We start with a 116-residue nanobody set against YfnB, a bacterial HAD-hydrolase. It sits on a largely helical surface, making contact through all three CDR loops and part of its framework. The structures and the effects on binding all come from computation rather than measurement, so they may be mistaken.

Here is the target: MPAIRLVLLDAGGTLTVGVPPREERLRRACEHFGLAPVPDFATAREGLRAVERFFIAAAQEGQMLDRETVREAVQTMLRAMGVFGKLDDPALLWDFVETQYETETLMDGAVETLTVLRRQGYRLAIASNAPPTYTQRLNALGLTDLVDAIFLSDVVGYAKPDPRFFRFILEQMEVVPDETVHVGNSFWHDVIGAQRAGIVPVFFDWREVLPDCPCPRITALAQLPSLLVTLAP

And here is the starting nanobody: EVQLVESGGGLVQAGGSLGLSCSASGLTIRYKDMGWYRQAPGKQREFVARIDSRGNPSYADTVKGRFTISRDNAKNTVYLQMNSLKPEDTAVYYCSSQSPYFERYWGQGTLVTVSS

Predicted complex (target, then binder):
């Protein structure tokens, strides 16, 4: 493959993380929906690993991550945690987990990794499924000063995993797919999405659920500079 | 079956106002981000407004100050109040629901025409 010139990075779950963490939000969801026993933090973490494995498997089979898939994934998660109770719509519990955060903070190693990559001469861009106003949040976290461009789905008009999202970015940045890497924590949106556009994916498997990943994989952002060297010719 | 049904579109004079609504069925909006998008003939669909599950709105620069998005979780409905309408606001308006991770559902759209 030719030399990598452009590194695309997802924002939520890759460069940023919600506060409180998903484990605590899952505990709160169980309380809110009257499910019992409410898991401790370690049990909630294992539940989140189980749901992530479910989503990866579905994505690898080419399944769109629709509401029925989410319902099945949530039920798998609850069984893994030993949590029981009546829940009319398991997907609603997941909606609670994904949306009921108070703020966002930087992912461990985000600033340091972007700083190293800039020093090494890579062009950097954020590529996120988000509304235009998300730029204000990225700026408040200091991320806008560390990248050369920001591409948000609602501005671009297409969203990951639609390959047109990535094709727009490639055109704007004047690079070809073979010169580009996309890093993200969602197998469906980031890995499958990048592959659809001919871009090399890097799966950010920070929950360490896919040790035999069929594409380049990192478990910490700090590993990214070394990984990119191995992808160069 | 998930359905998002927009209503309230029509013909309006420039400077006028129009209120759109989006009723959801097969889907509970309470913990979801909801949004409005629009597509003018021959153009790509563009973002108009989004309201998160906590009720915090955000807007495209082209509509900020003129449009107001709101939600009524008890009625499972999202609204877009459009004031000071301009001919360039002419488009089919789509309601959308989105999880950050999984599915986006779209309505069938409602046509808004703003005459000069």

Numbering runs sequentially along each chain, with no antibody scheme. In the binder's CDR1, Y31 lies against the target's helix around F96. CDR2 meets the target near Q100 and P131, F102 in CDR3 sits among hydrophobic side chains, and framework Y37 hydrogen-bonds to target D154. Each mutant is made from the best binder so far, which we call the baseline.

We begin with Y to R at position 31 and Y to M at position 105, in CDR3. Y31 hydrogen-bonds to target H32 and, through its backbone, T99, while resting against F33, L92, D95, F96 and Q100. Y105 only grazes target R67. This mutant underperforms in silico and has no reliable pose. Losing a well-surrounded ring is a plausible cause, though we cannot separate the two replacements.

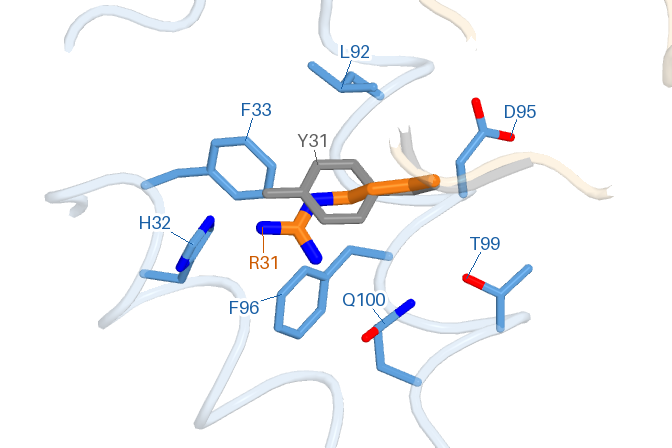
Y to R at position 31, overlaid on the baseline pose near target H32 and F96, with the old side chain gray, the new one orange and target residues blue. Throughout, dashed lines are the polar contacts of just the one model drawn; some don't hold up in repeat predictions, and the text doesn't count them.

Next comes Q to R at position 98, where the CDR3 glutamine brushes target N129. The replacement is predicted to weaken binding, and the nanobody's placement becomes uncertain. So faint a contact explains little, although arginine may need more room than it finds.

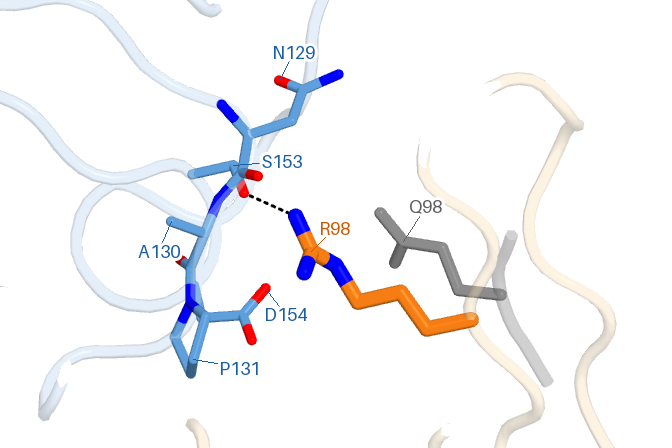
Q to R at position 98, beside target N129, P131 and D154.

In CDR2, consider R to E at position 54. The arginine hydrogen-bonds to the backbone of the target's Y101. The calculation disfavors this mutant and settles on no clear pose. Glutamate cannot donate a hydrogen bond to a backbone carbonyl, and its charge may also sit poorly near target E102.

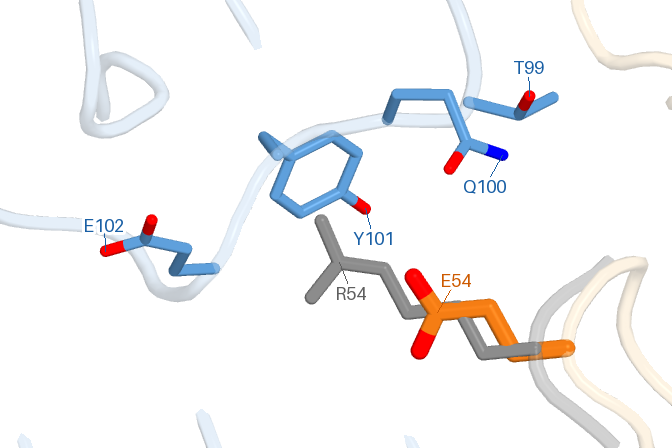
R to E at position 54, with target residues T99 through E102.

Back in CDR3, we have E to F at position 103, where the glutamate lies against target D66 and R67. The replacement is predicted to be damaging, and no trustworthy arrangement emerges. Perhaps a large, rigid ring fits badly against this charged stretch.

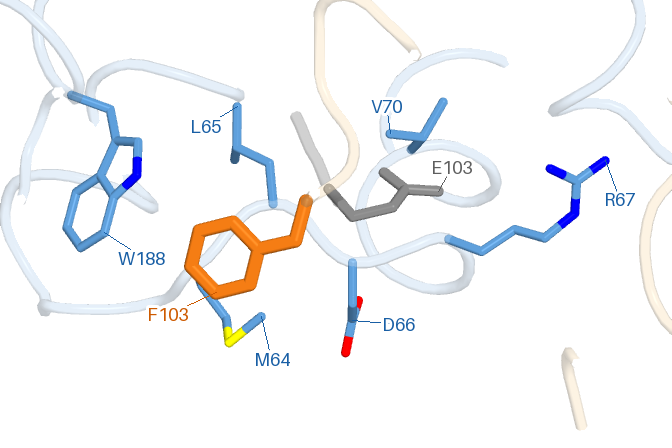
E to F at position 103, near target L65, D66 and R67.

Now we pair G to S at position 26, in CDR1, with S to R at position 58, in CDR2. G26 hardly reaches target R71, and S58 rests on target T133. The pair is computed to be unfavorable, leaving no dependable structure. Either lost glycine flexibility or added arginine bulk could be responsible.

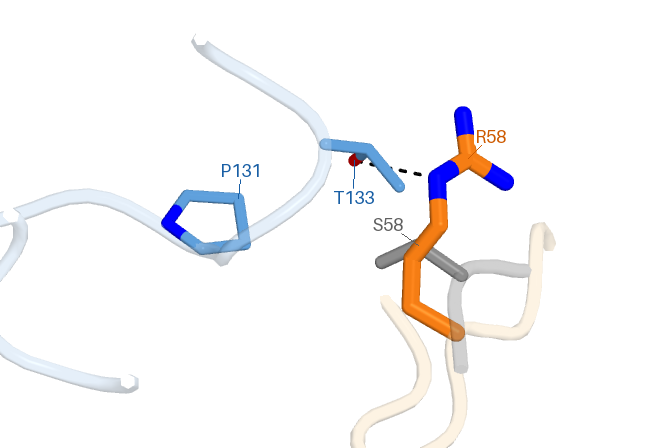
S to R at position 58, beside target P131 and T133.

The next mutant combines K to D at position 32, in CDR1, with Y to E at position 101, in CDR3. K32 forms a salt bridge with target D95, though it also lies near the positive R67. The binder's Y101 hydrogen-bonds to target R22, leans on E98 and makes a backbone hydrogen bond to H189. This mutant underperforms the baseline in silico and cannot be placed with confidence. The new carboxylates may be repelled by target D95 and E98, but we cannot say which matters more.

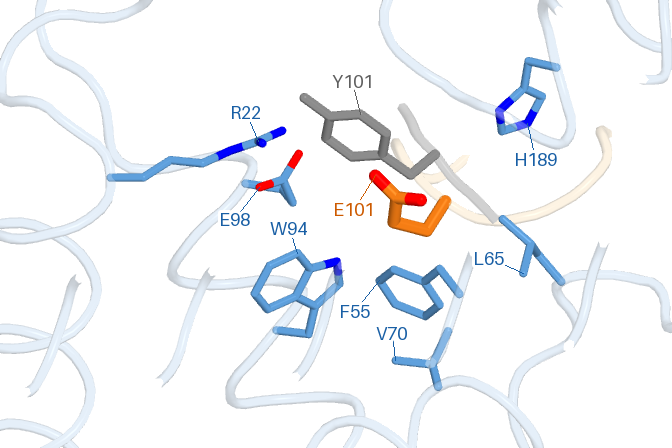
Y to E at position 101, with target R22, W94, E98 and H189.

What about Y to F at both positions 101 and 105? The first tyrosine makes that hydrogen bond to target R22, and the second just reaches R67. The pair is predicted to be tolerated, with no real gain, so the starting design remains our baseline. F101 rests on target E98 and H189 without the hydrogen bonds, F105 settles against R67, and binder Y31 loses touch with target L92. In this combination, at least, the rings seem to suffice without their hydroxyls.

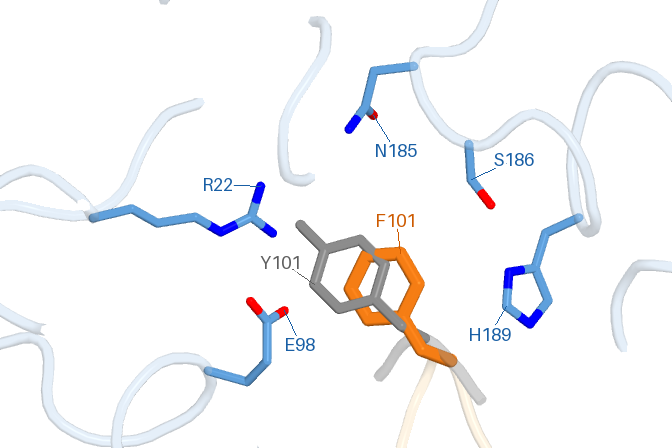
Y to F at position 101, near target R22, E98 and H189.

We move along the loop to F to Y at position 102. The phenylalanine sits among target F55, L65, V70 and W94. This mutant outperforms the baseline in silico by a wide margin and takes its place. The tyrosine keeps L65 and V70, gives up F55 and W94, and hydrogen-bonds to target D95. Binder Y105 also gains a hydrogen bond to the backbone of target R67. The site appears to be a hydrophobic patch with a polar rim, which would suit a ring tipped with a hydroxyl.

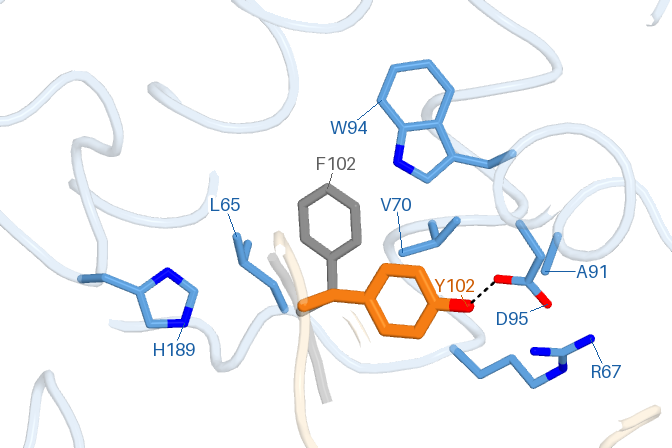
F to Y at position 102, among target L65, V70, W94 and D95.

With Y102 in place, we try E to M at position 103. In this baseline the glutamate touches target M64, and its backbone hydrogen-bonds to that of L65. The replacement is predicted to strengthen binding, and we carry it forward. Methionine keeps both contacts and adds one with target D66. Removing a negative charge beside that aspartate probably helps, and a flexible chain may fit where phenylalanine, tried on the earlier baseline, did not.

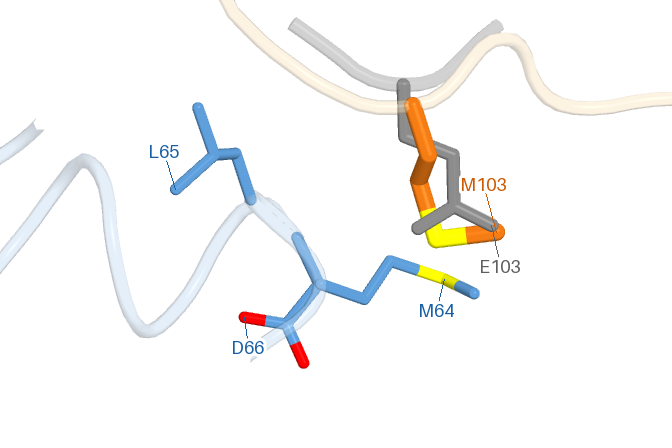
E to M at position 103, alongside target M64, L65 and D66.

Now take Y to W at position 101 together with Y to K at position 102. The binder's Y101 currently hydrogen-bonds to target R22 and lies against R22, F55, W94 and E98. Y102 rests on target L65 and V70 and hydrogen-bonds to R67 and D95. The calculation strongly disfavors this mutant, and its pose is unresolved. Tryptophan may be too large, while lysine removes a ring and could bring positive charge close to R67. Either might account for the loss.

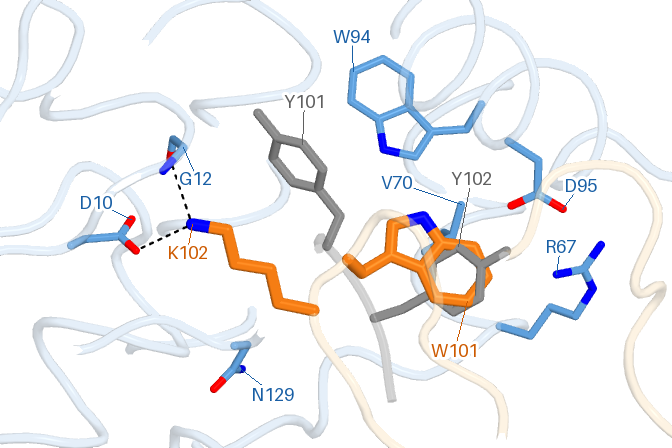
Y to W at position 101 and Y to K at position 102, with target R67, V70, W94 and D95.

Next are S to G at position 58 and P to S at position 100, in CDR3. S58 still rests on target T133, while P100 touches target E98 and hydrogen-bonds through its backbone to H189. The pair is predicted to be advantageous, and both join the baseline. G58 now only skims T133, and S100 keeps the bond to H189 but loses the packing against E98. These contacts do not explain the gain. Extra backbone freedom might let the loops settle, but neither replacement can be credited alone.

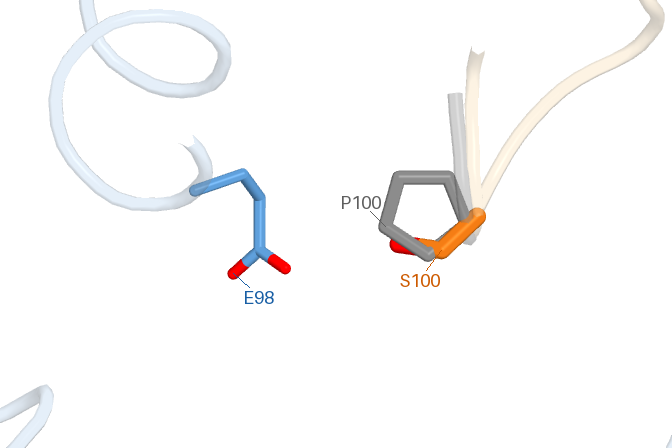
P to S at position 100, next to target E98.

In CDR1, we come to D to G at position 33. The aspartate makes only a glancing contact with target T99. This replacement is predicted to weaken binding sharply, and no convincing pose remains. Direct contact cannot account for so large an effect, so the aspartate may instead help hold the nanobody's loops in shape.

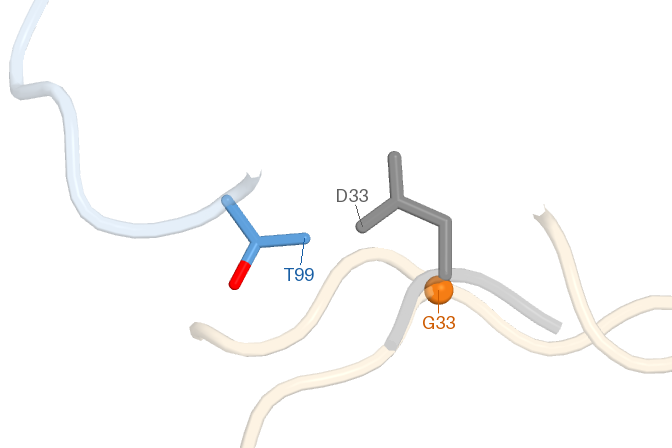
D to G at position 33, near target T99.

Close by is Y to H at position 31. The tyrosine still hydrogen-bonds to target H32 and T99, surrounded by F33, L92, D95, F96 and Q100. The mutant is computed to be highly unfavorable, with its placement in doubt. Here position 31 changes alone, so the effect belongs to it. A smaller, more polar ring probably neither fills the space nor reaches H32.

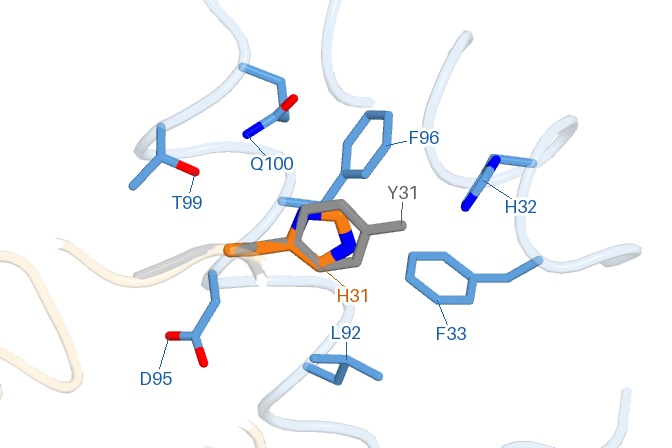
Y to H at position 31, overlaid on the baseline pose among target H32, F33, L92 and F96.

We return to CDR2 for R to K at position 54. The arginine now hydrogen-bonds to the backbones of target T99 and Y101. Predicted binding is essentially unchanged, and the baseline stays as it is. Lysine keeps only the bond to the target's Y101, suggesting that one such bond from a positive side chain is enough.

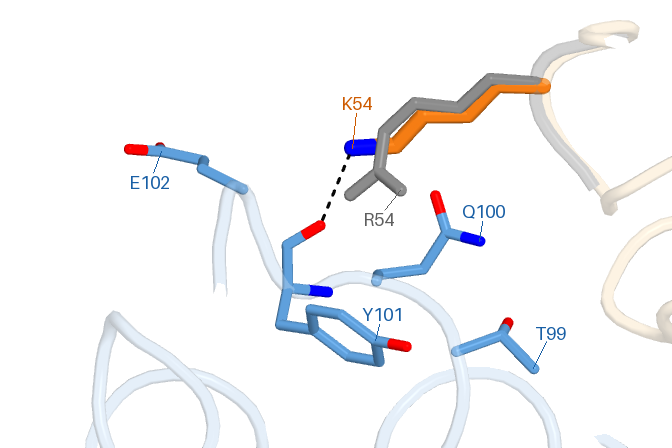
R to K at position 54, with target T99, Q100 and Y101.

Now R to K at position 54 comes together with R to D at position 104, in CDR3. R54 has those two backbone partners, and R104 forms a salt bridge with target D154. The calculation favors this mutant, which becomes the baseline. K54 again bonds to the target's Y101, while D104 has no lasting contact with the target. In the framework, Q44 gains a contact with target Y158, and F47 trades target T133 for D154. Binder Y31 loses target F33, and K32 is no longer close to target R67. Since the lysine alone made no difference, the gain points to D104, at least alongside K54. Giving up the salt bridge may let the framework seat itself better.

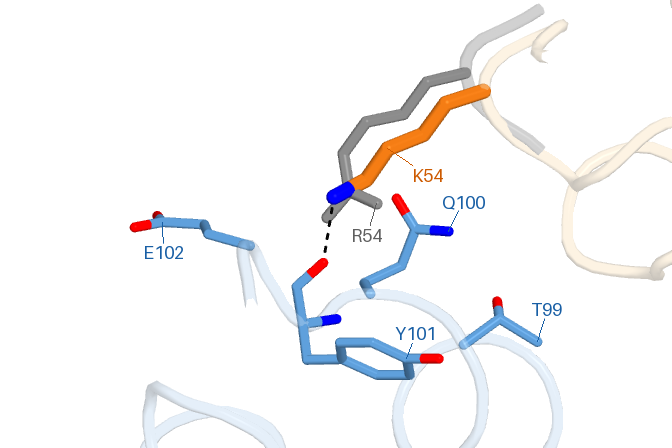
R to K at position 54 in the double mutant, beside target T99 through E102.

That mutant is the best overall, and it far outperforms the starting nanobody in silico, with a confidently modelled interface. It carries six replacements: R to K at position 54, S to G at 58, P to S at 100, F to Y at 102, E to M at 103 and R to D at 104.

Here is its sequence: EVQLVESGGGLVQAGGSLGLSCSASGLTIRYKDMGWYRQAPGKQREFVARIDSKGNPGYADTVKGRFTISRDNAKNTVYLQMNSLKPEDTAVYYCSSQSSYYMDYWGQGTLVTVSS

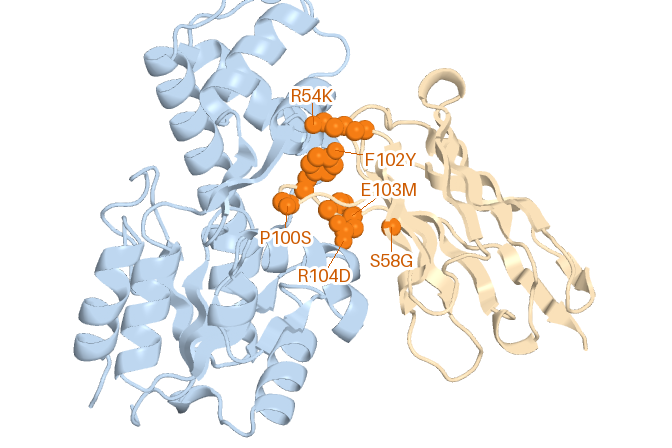
The whole final complex, with the target pale blue, the binder pale orange and the side chains that differ from the start as orange spheres.

So what does this target want from a binder? The predictions favor an interface built around three aromatic residues. Tyrosine at position 31 lies against target F96 and bonds to H32. Tyrosine at 102, the clearest single gain, covers target L65 and V70 while bonding to R67 and D95. Position 101 takes tyrosine, though phenylalanine was tolerated in an early double mutant.

Around this core, the calculation prefers flexible, uncharged methionine at 103, a positive hydrogen-bond donor at 54, and glycine at 58 paired with serine at 100. Framework Y37, Q44 and F47 extend the modelled interface toward target D154 and Y158, and the salt bridge from position 104 appears dispensable.

The predictions argue against histidine at 31, glutamate at 54, arginine at 98, phenylalanine at 103, acids at 32 and 101 together, and tryptophan at 101 paired with lysine at 102. They also favor keeping the binder's D33, a reminder that a residue can matter greatly while scarcely meeting the target.